Engineer: The binder covers a largely helical surface of a TetR family transcriptional regulator from Mycobacteriaceae, where hydrophobic side chains lie among polar and charged ones.

The target is: MASTNGDRRGPGRPPNPQRARERQRTLTEAAALEFAEKGYHKASITDITQRAGAGRGTFYLYFDTKRDALDAVIDSYFQRTLAAVNDTSDLSGNAGDFEQHLRTVFTRLFDMLDNSPEIMQVILREGLLDSAMTKRMFGILDLIESVNIIIIEQARVDGTITSAVDATFLAHAITGLSMAATLKAVRGELTGDAREAYIDSFIELVRSITTIPPALANS

The starting 64-residue minibinder is: SKKLRRKLLKELLAKVMNYRGVDYEYDDDDSDEDLIDFLNSDYDADNPITQDLKQIIRKVLKAD

Modelled complex:
Amino acid sequence: MASTNGDRRGPGRPPNPQRARERQRTLTEAAALEFAEKGYHKASITDITQRAGAGRGTFYLYFDTKRDALDAVIDSYFQRTLAAVNDTSDLSGNAGDFEQHLRTVFTRLFDMLDNSPEIMQVILREGLLDSAMTKRMFGILDLIESVNIIIIEQARVDGTITSAVDATFLAHAITGLSMAATLKAVRGELTGDAREAYIDSFIELVRSITTIPPALANS
Amino acid sequence: SKKLRRKLLKELLAKVMNYRGVDYEYDDDDSDEDLIDFLNSDYDADNPITQDLKQIIRKVLKAD
């Protein structure tokens, strides 16, 4: 199945790609719920398809194995992060507001955790399931780091970041604070006014690292 | 800074390929050919992660 170039429907006219993506999304969401509730090993393809309102054969149109569905659940977190970056970042060289970018990405992270908490539950429970999944998780972290470093260097070119802060270190700090926020949110913390205060504090901390105080900047 | 951004994009490409299971390394002295080929290809066309990463690369190249 995985070696067949990805065409799960056989010969003829391809299906409507938008409808196929919607069905795959529905199956991935159902898989996330089953994995979060039962764990990877106890969740079954039959349970996933029943939750999705689909037949078992429909699962195999999109995934070769239960493991492929787990991989898709893990990837959906990264996809949502990248979509937020693409939607909110002006990487074309025009001046951007790095602080507003960070605030918007945090807001979308919290929205994902509010609306689809099972994805993060699966990541926390299954992200180190075996050596292959561990390699996948580290690969995702490496991709996030590379994207963050690019954004930080763009913000330096735009003049938003005026300090000599190391871009790799700042990318790690942003990732680490995002993970801490996520762990609090998974526990039911950081809602309402507390969430806004946390985001404000995070932005203030990043500002303190990225800007030279005015007195020193004129030296 | 243009050179640094191009280096970072080549590193991103290598990490995309490694994430997809392709052993790929890129020397920052190499030409931009692999970046251009990646952007113009239909490689991994159904993967939203790869398509979003292509968008990031395009945006940075436009800024040059």

Analyst: Every structure and every effect on binding here is computed, not measured.

Engineer: Binder K59, in helix 3, hydrogen-bonds to the backbone of target N86 and touches L91. Is it true that K59A would leave predicted binding unaffected?

Analyst: Yes, essentially unaffected. Alanine still touches target L91, so the hydrogen bond seems dispensable. The baseline, our best design so far, keeps K59.

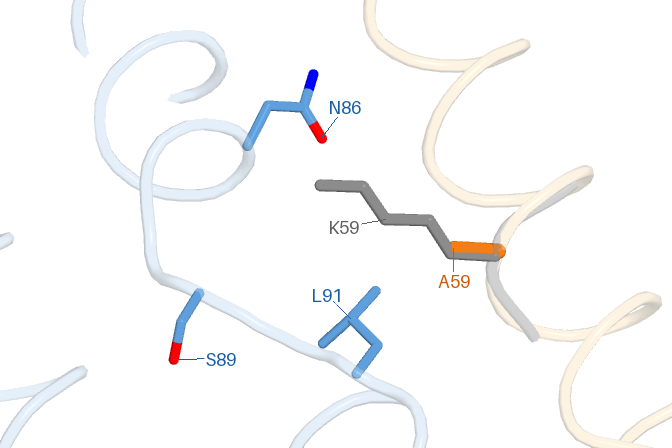
K59A near target N86, S89 and L91, with the old side chain gray, the new one orange and target residues blue. In every panel, a dashed line is a polar contact in that particular model; the text follows the consensus of the predictions, so the two can differ.

Engineer: Binder D52 lies against target L82 and makes a backbone hydrogen bond with N86. Assume D52I is introduced. Is binding predicted to drop?

Analyst: No, it's predicted to rise, and D52I joins the baseline. Isoleucine contacts target Q79, L82, A83 and N86, probably covering this partly nonpolar patch better than a carboxylate can.

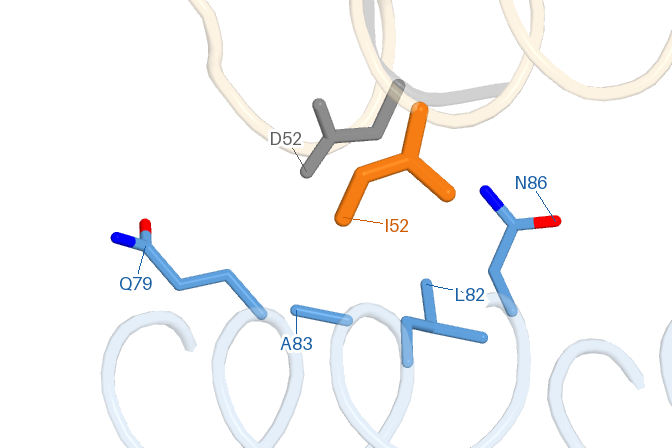
D52I beside target Q79, L82, A83 and N86.

Engineer: Binder K15, in helix 1, hydrogen-bonds to target S146. Is K15L predicted to improve on the baseline?

Analyst: No, it's a step backward. Leucine meets target D142 and L143, but that apparently cannot replace a hydrogen bond and a positive charge near an aspartate.

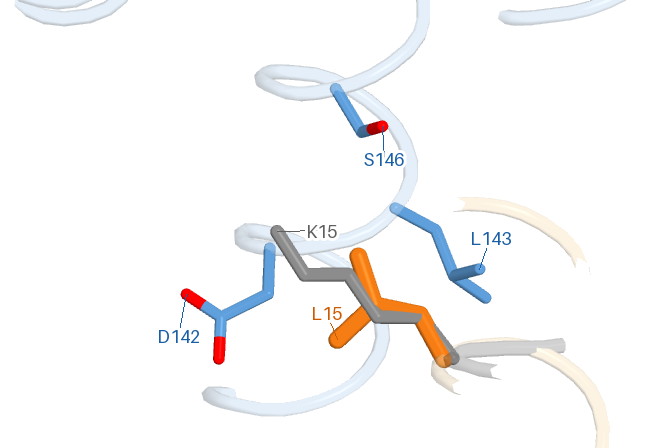
K15L beside target D142, L143 and S146.

Engineer: Binder V60 only grazes target I150 and Q154. Does V60Y weaken predicted binding?

Analyst: No, it strengthens it in the prediction, so Y60 is carried forward. Tyrosine rests against both residues, likely spanning a gap that valine leaves open.

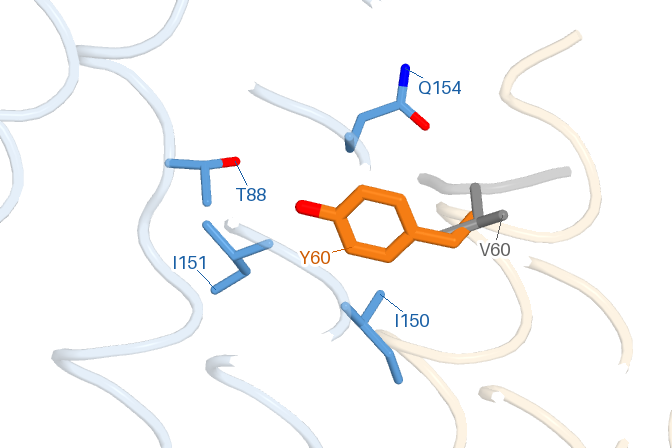
V60Y near target T88, I150, I151 and Q154.

Engineer: Binder L53 touches target L143. Could L53R weaken the modelled interaction?

Analyst: Yes, it's expected to weaken it greatly. The mutant has no reliable placement on the target, so its contacts are unknown. Burying a charge among hydrophobic residues is a plausible cause.

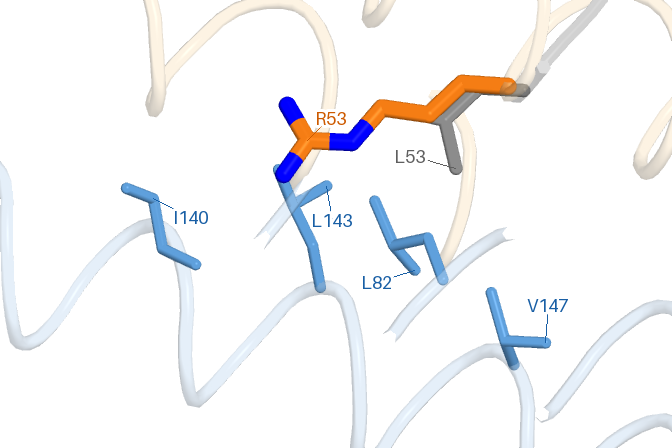
L53R laid onto the earlier design's pose, near target L82, I140, L143 and V147.

Engineer: Binder L12 sits against target V147 and I150. Is it true that L12V would leave predicted binding unaffected?

Analyst: No, predicted binding drops. Valine touches target S146 instead, and seems too short to reach the hydrophobic pair.

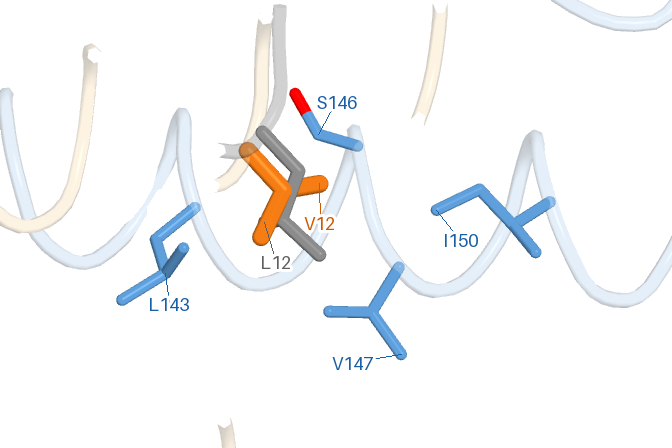
L12V near target S146, V147 and I150.

Engineer: Assume binder L53, still against target L143, takes the substitution L53I. Is binding predicted to drop?

Analyst: No, it's predicted to rise, and I53 enters the baseline. It keeps target L143 and adds L82. Isoleucine is the same size as leucine, so its different branching probably fits better between them.

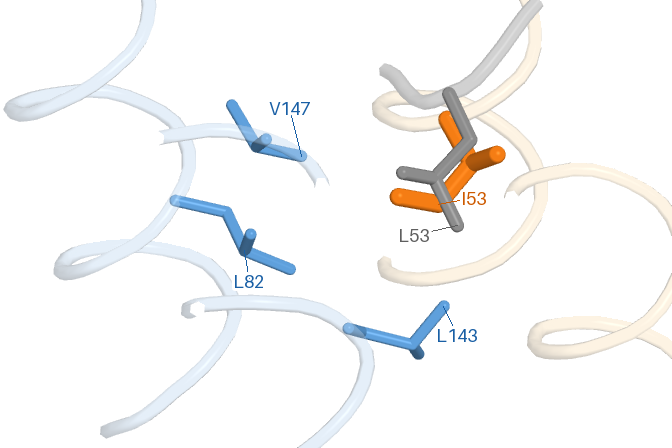
L53I beside target L82, L143 and V147.

Engineer: Binder L8 contacts target I149, I150 and E153. Is the L8R mutant predicted to be an improvement?

Analyst: No, roughly equal, so L8 stays. Arginine keeps all three contacts and forms a salt bridge with target E153. Its long stem may stand in for leucine, while the cost of shedding water offsets the charge pairing.

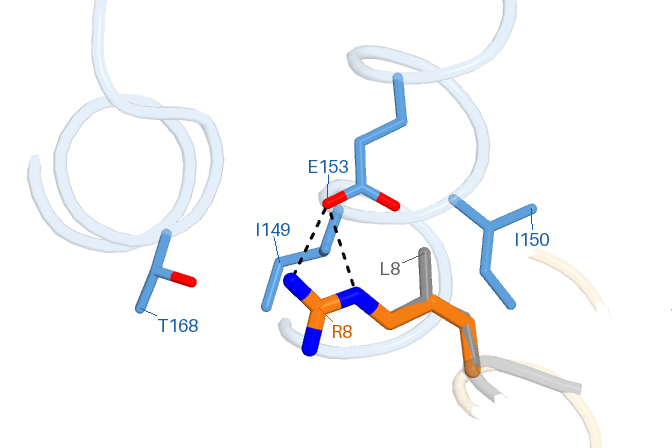
L8R beside target I149, I150 and E153.

Engineer: Binder Y19 hydrogen-bonds to target D75 and R136, and lies against R136, G139, I140 and L143. Does Y19H weaken predicted binding?

Analyst: Yes, it does. Histidine loses both hydrogen bonds and the contact with target G139, while binder I53 parts from target L82 and L143. A smaller, more polar ring probably fills this site less well.

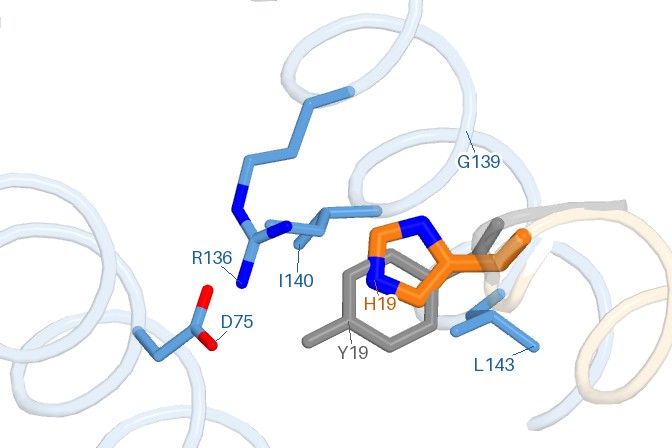
Y19H among target D75, R136, G139, I140 and L143.

Engineer: Binder Y60 rests on target I150 and Q154. Could Y60T weaken the modelled interaction?

Analyst: Yes, it likely does. Threonine only brushes target I150. Like valine it is short and branched, which suggests that this position needs reach.

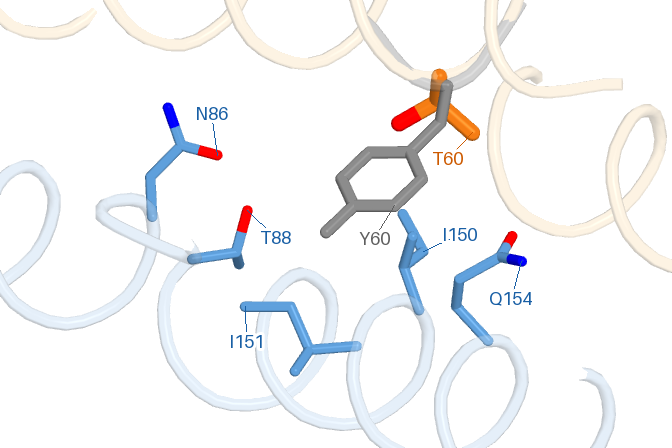
Y60T near target T88, I150, I151 and Q154.

Engineer: Binder I49 contacts target D75, Q79, L82 and I140. Is it true that I49D would leave predicted binding unaffected?

Analyst: No, predicted binding falls sharply. Aspartate retains only target L82, and binder Y19 loses both hydrogen bonds. The substitution removes hydrophobic bulk and puts a negative charge near target D75, and both probably hurt.

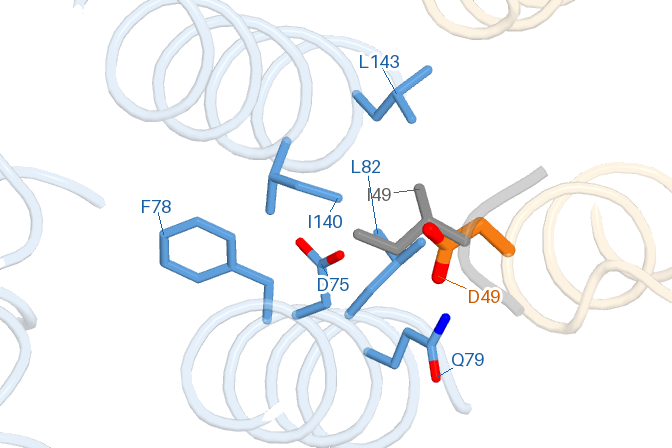
I49D among target D75, F78, Q79, L82 and I140.

Engineer: Assume L12R replaces the binder leucine that touches target V147 and I150. Is binding predicted to drop?

Analyst: Yes, it's predicted to drop steeply. No trustworthy bound arrangement emerges, so contacts cannot explain it. Presumably this hydrophobic spot cannot accommodate a long, charged side chain.

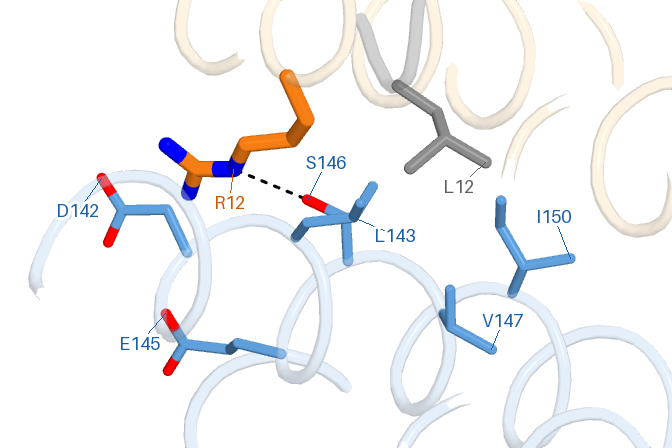
L12R near target L143, S146, V147 and I150.

Engineer: Binder I56 lies against target N86 and V147. Is I56L predicted to improve on the baseline?

Analyst: No, it's a step backward. Leucine keeps both and adds target I150, but binder L12 loses target V147, binder I53 loses target L82, and binder K59 loses a hydrogen bond to target N86. The altered shape may unsettle its neighbours.

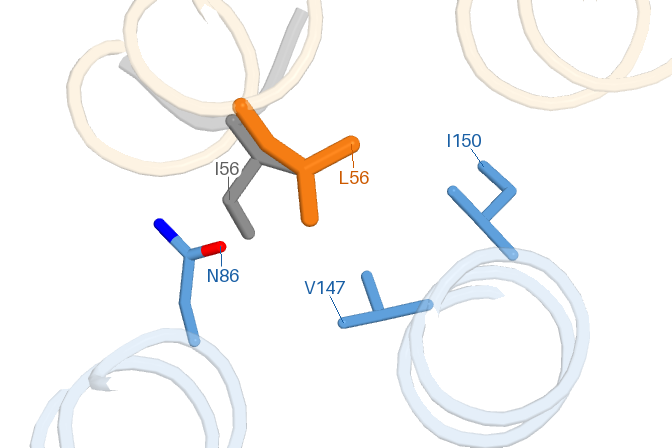
I56L beside target N86, V147 and I150.

Engineer: Binder L8 spans target I149, I150 and E153. Does L8V weaken predicted binding?

Analyst: Yes, by a large margin. Valine reaches only target I150, and binder K15 and V16 lose contact with target D142 and L143, respectively. Given that arginine is tolerated, length seems to matter here.

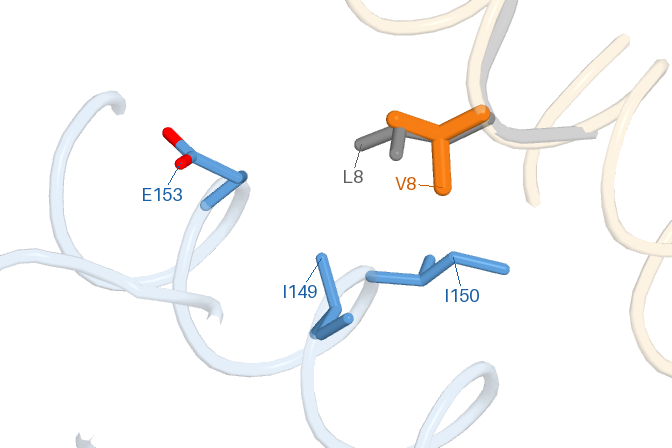
L8V beside target I149, I150 and E153.

Engineer: Binder Y19 has its ring against target R136, G139, I140 and L143, plus hydrogen bonds to D75 and R136. Could Y19F weaken the modelled interaction?

Analyst: Unlikely; it's expected to stay similar, and the baseline keeps Y19. Phenylalanine loses the hydrogen bonds but holds all four packing contacts. Set beside histidine, this suggests that a large hydrophobic ring matters more than the hydroxyl.

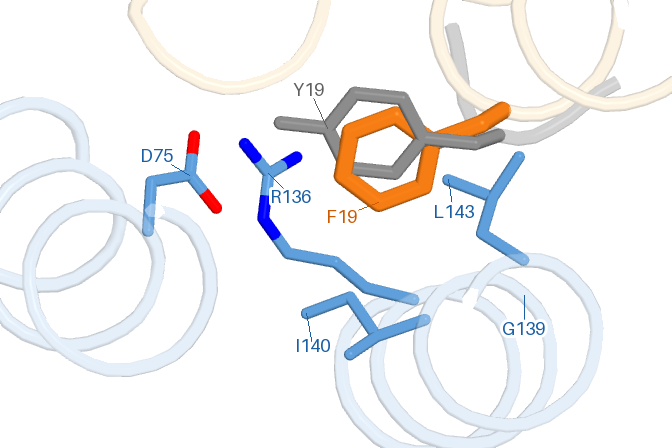
Y19F among target D75, R136, G139, I140 and L143.

Engineer: Binder L4 touches target E153. Is it true that L4R would leave predicted binding unaffected?

Analyst: Yes, essentially unaffected, so L4 remains. Arginine forms a salt bridge with target E153, but at the interface's edge, water probably competes with that pairing.

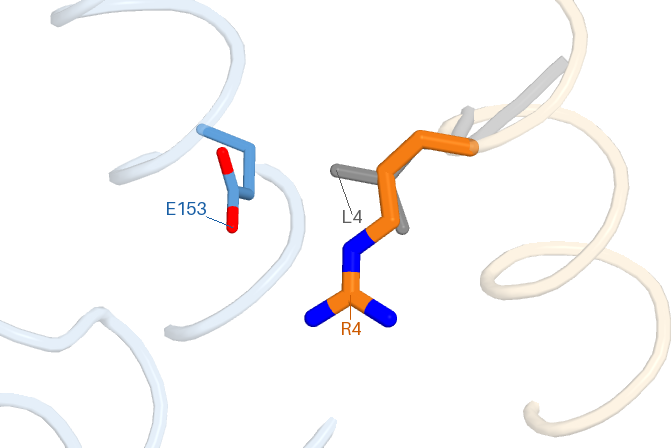
L4R beside target E153.

Engineer: Assume L8Y is introduced where the binder meets target I149, I150 and E153. Is binding predicted to drop?

Analyst: Yes, it's predicted to drop. Tyrosine touches the same three residues, so the contacts don't explain why. A rigid ring may fit less comfortably than leucine or flexible arginine.

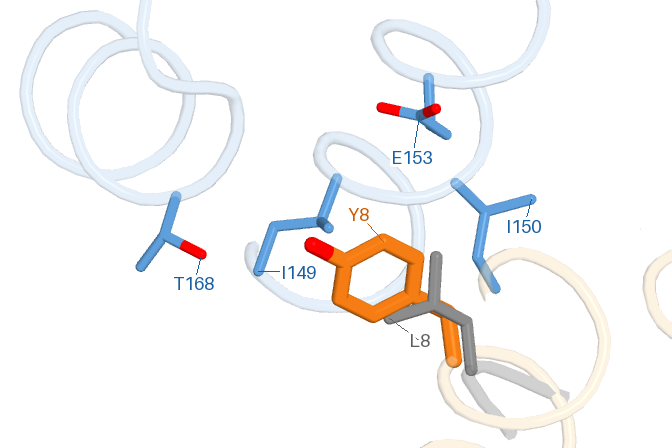
L8Y beside target I149, I150 and E153.

Engineer: Which design comes out best overall?

Analyst: The one carrying D52I, L53I and V60Y. It is predicted to bind far better than the start, with a confidently modelled interface.

Its sequence is: SKKLRRKLLKELLAKVMNYRGVDYEYDDDDSDEDLIDFLNSDYDADNPITQIIKQIIRKYLKAD

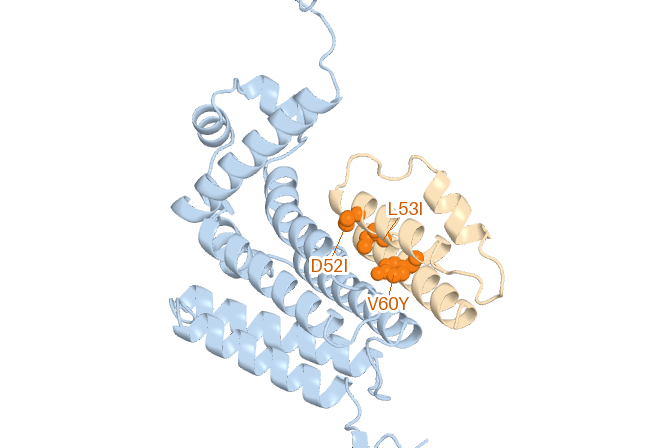
The whole final complex, with the target pale blue, the binder pale orange and the side chains of D52I, L53I and V60Y as orange spheres.

Engineer: What does this target want from a binder?

Analyst: The predictions favor well-fitted hydrophobic side chains on two binder helices. On helix 3, they favor isoleucines at 49, 52, 53 and 56, covering target L82, A83, I140, L143 and V147, and a large residue such as tyrosine at 60 to reach target I150 and Q154. On helix 1, they favor leucine or a long, flexible side chain at 8, leucine at 12, lysine at 15 to hydrogen-bond with target S146, and tyrosine or phenylalanine at 19.

They argue most strongly against charge at binder positions 12, 49 and 53 and against shortening 8. Shorter side chains at 12 and 60, tyrosine at 8, histidine at 19, and leucine at 15 or 56 are also disfavored. Binder positions 4 and 59 look more forgiving, and adding a salt bridge to target E153 brings no predicted gain.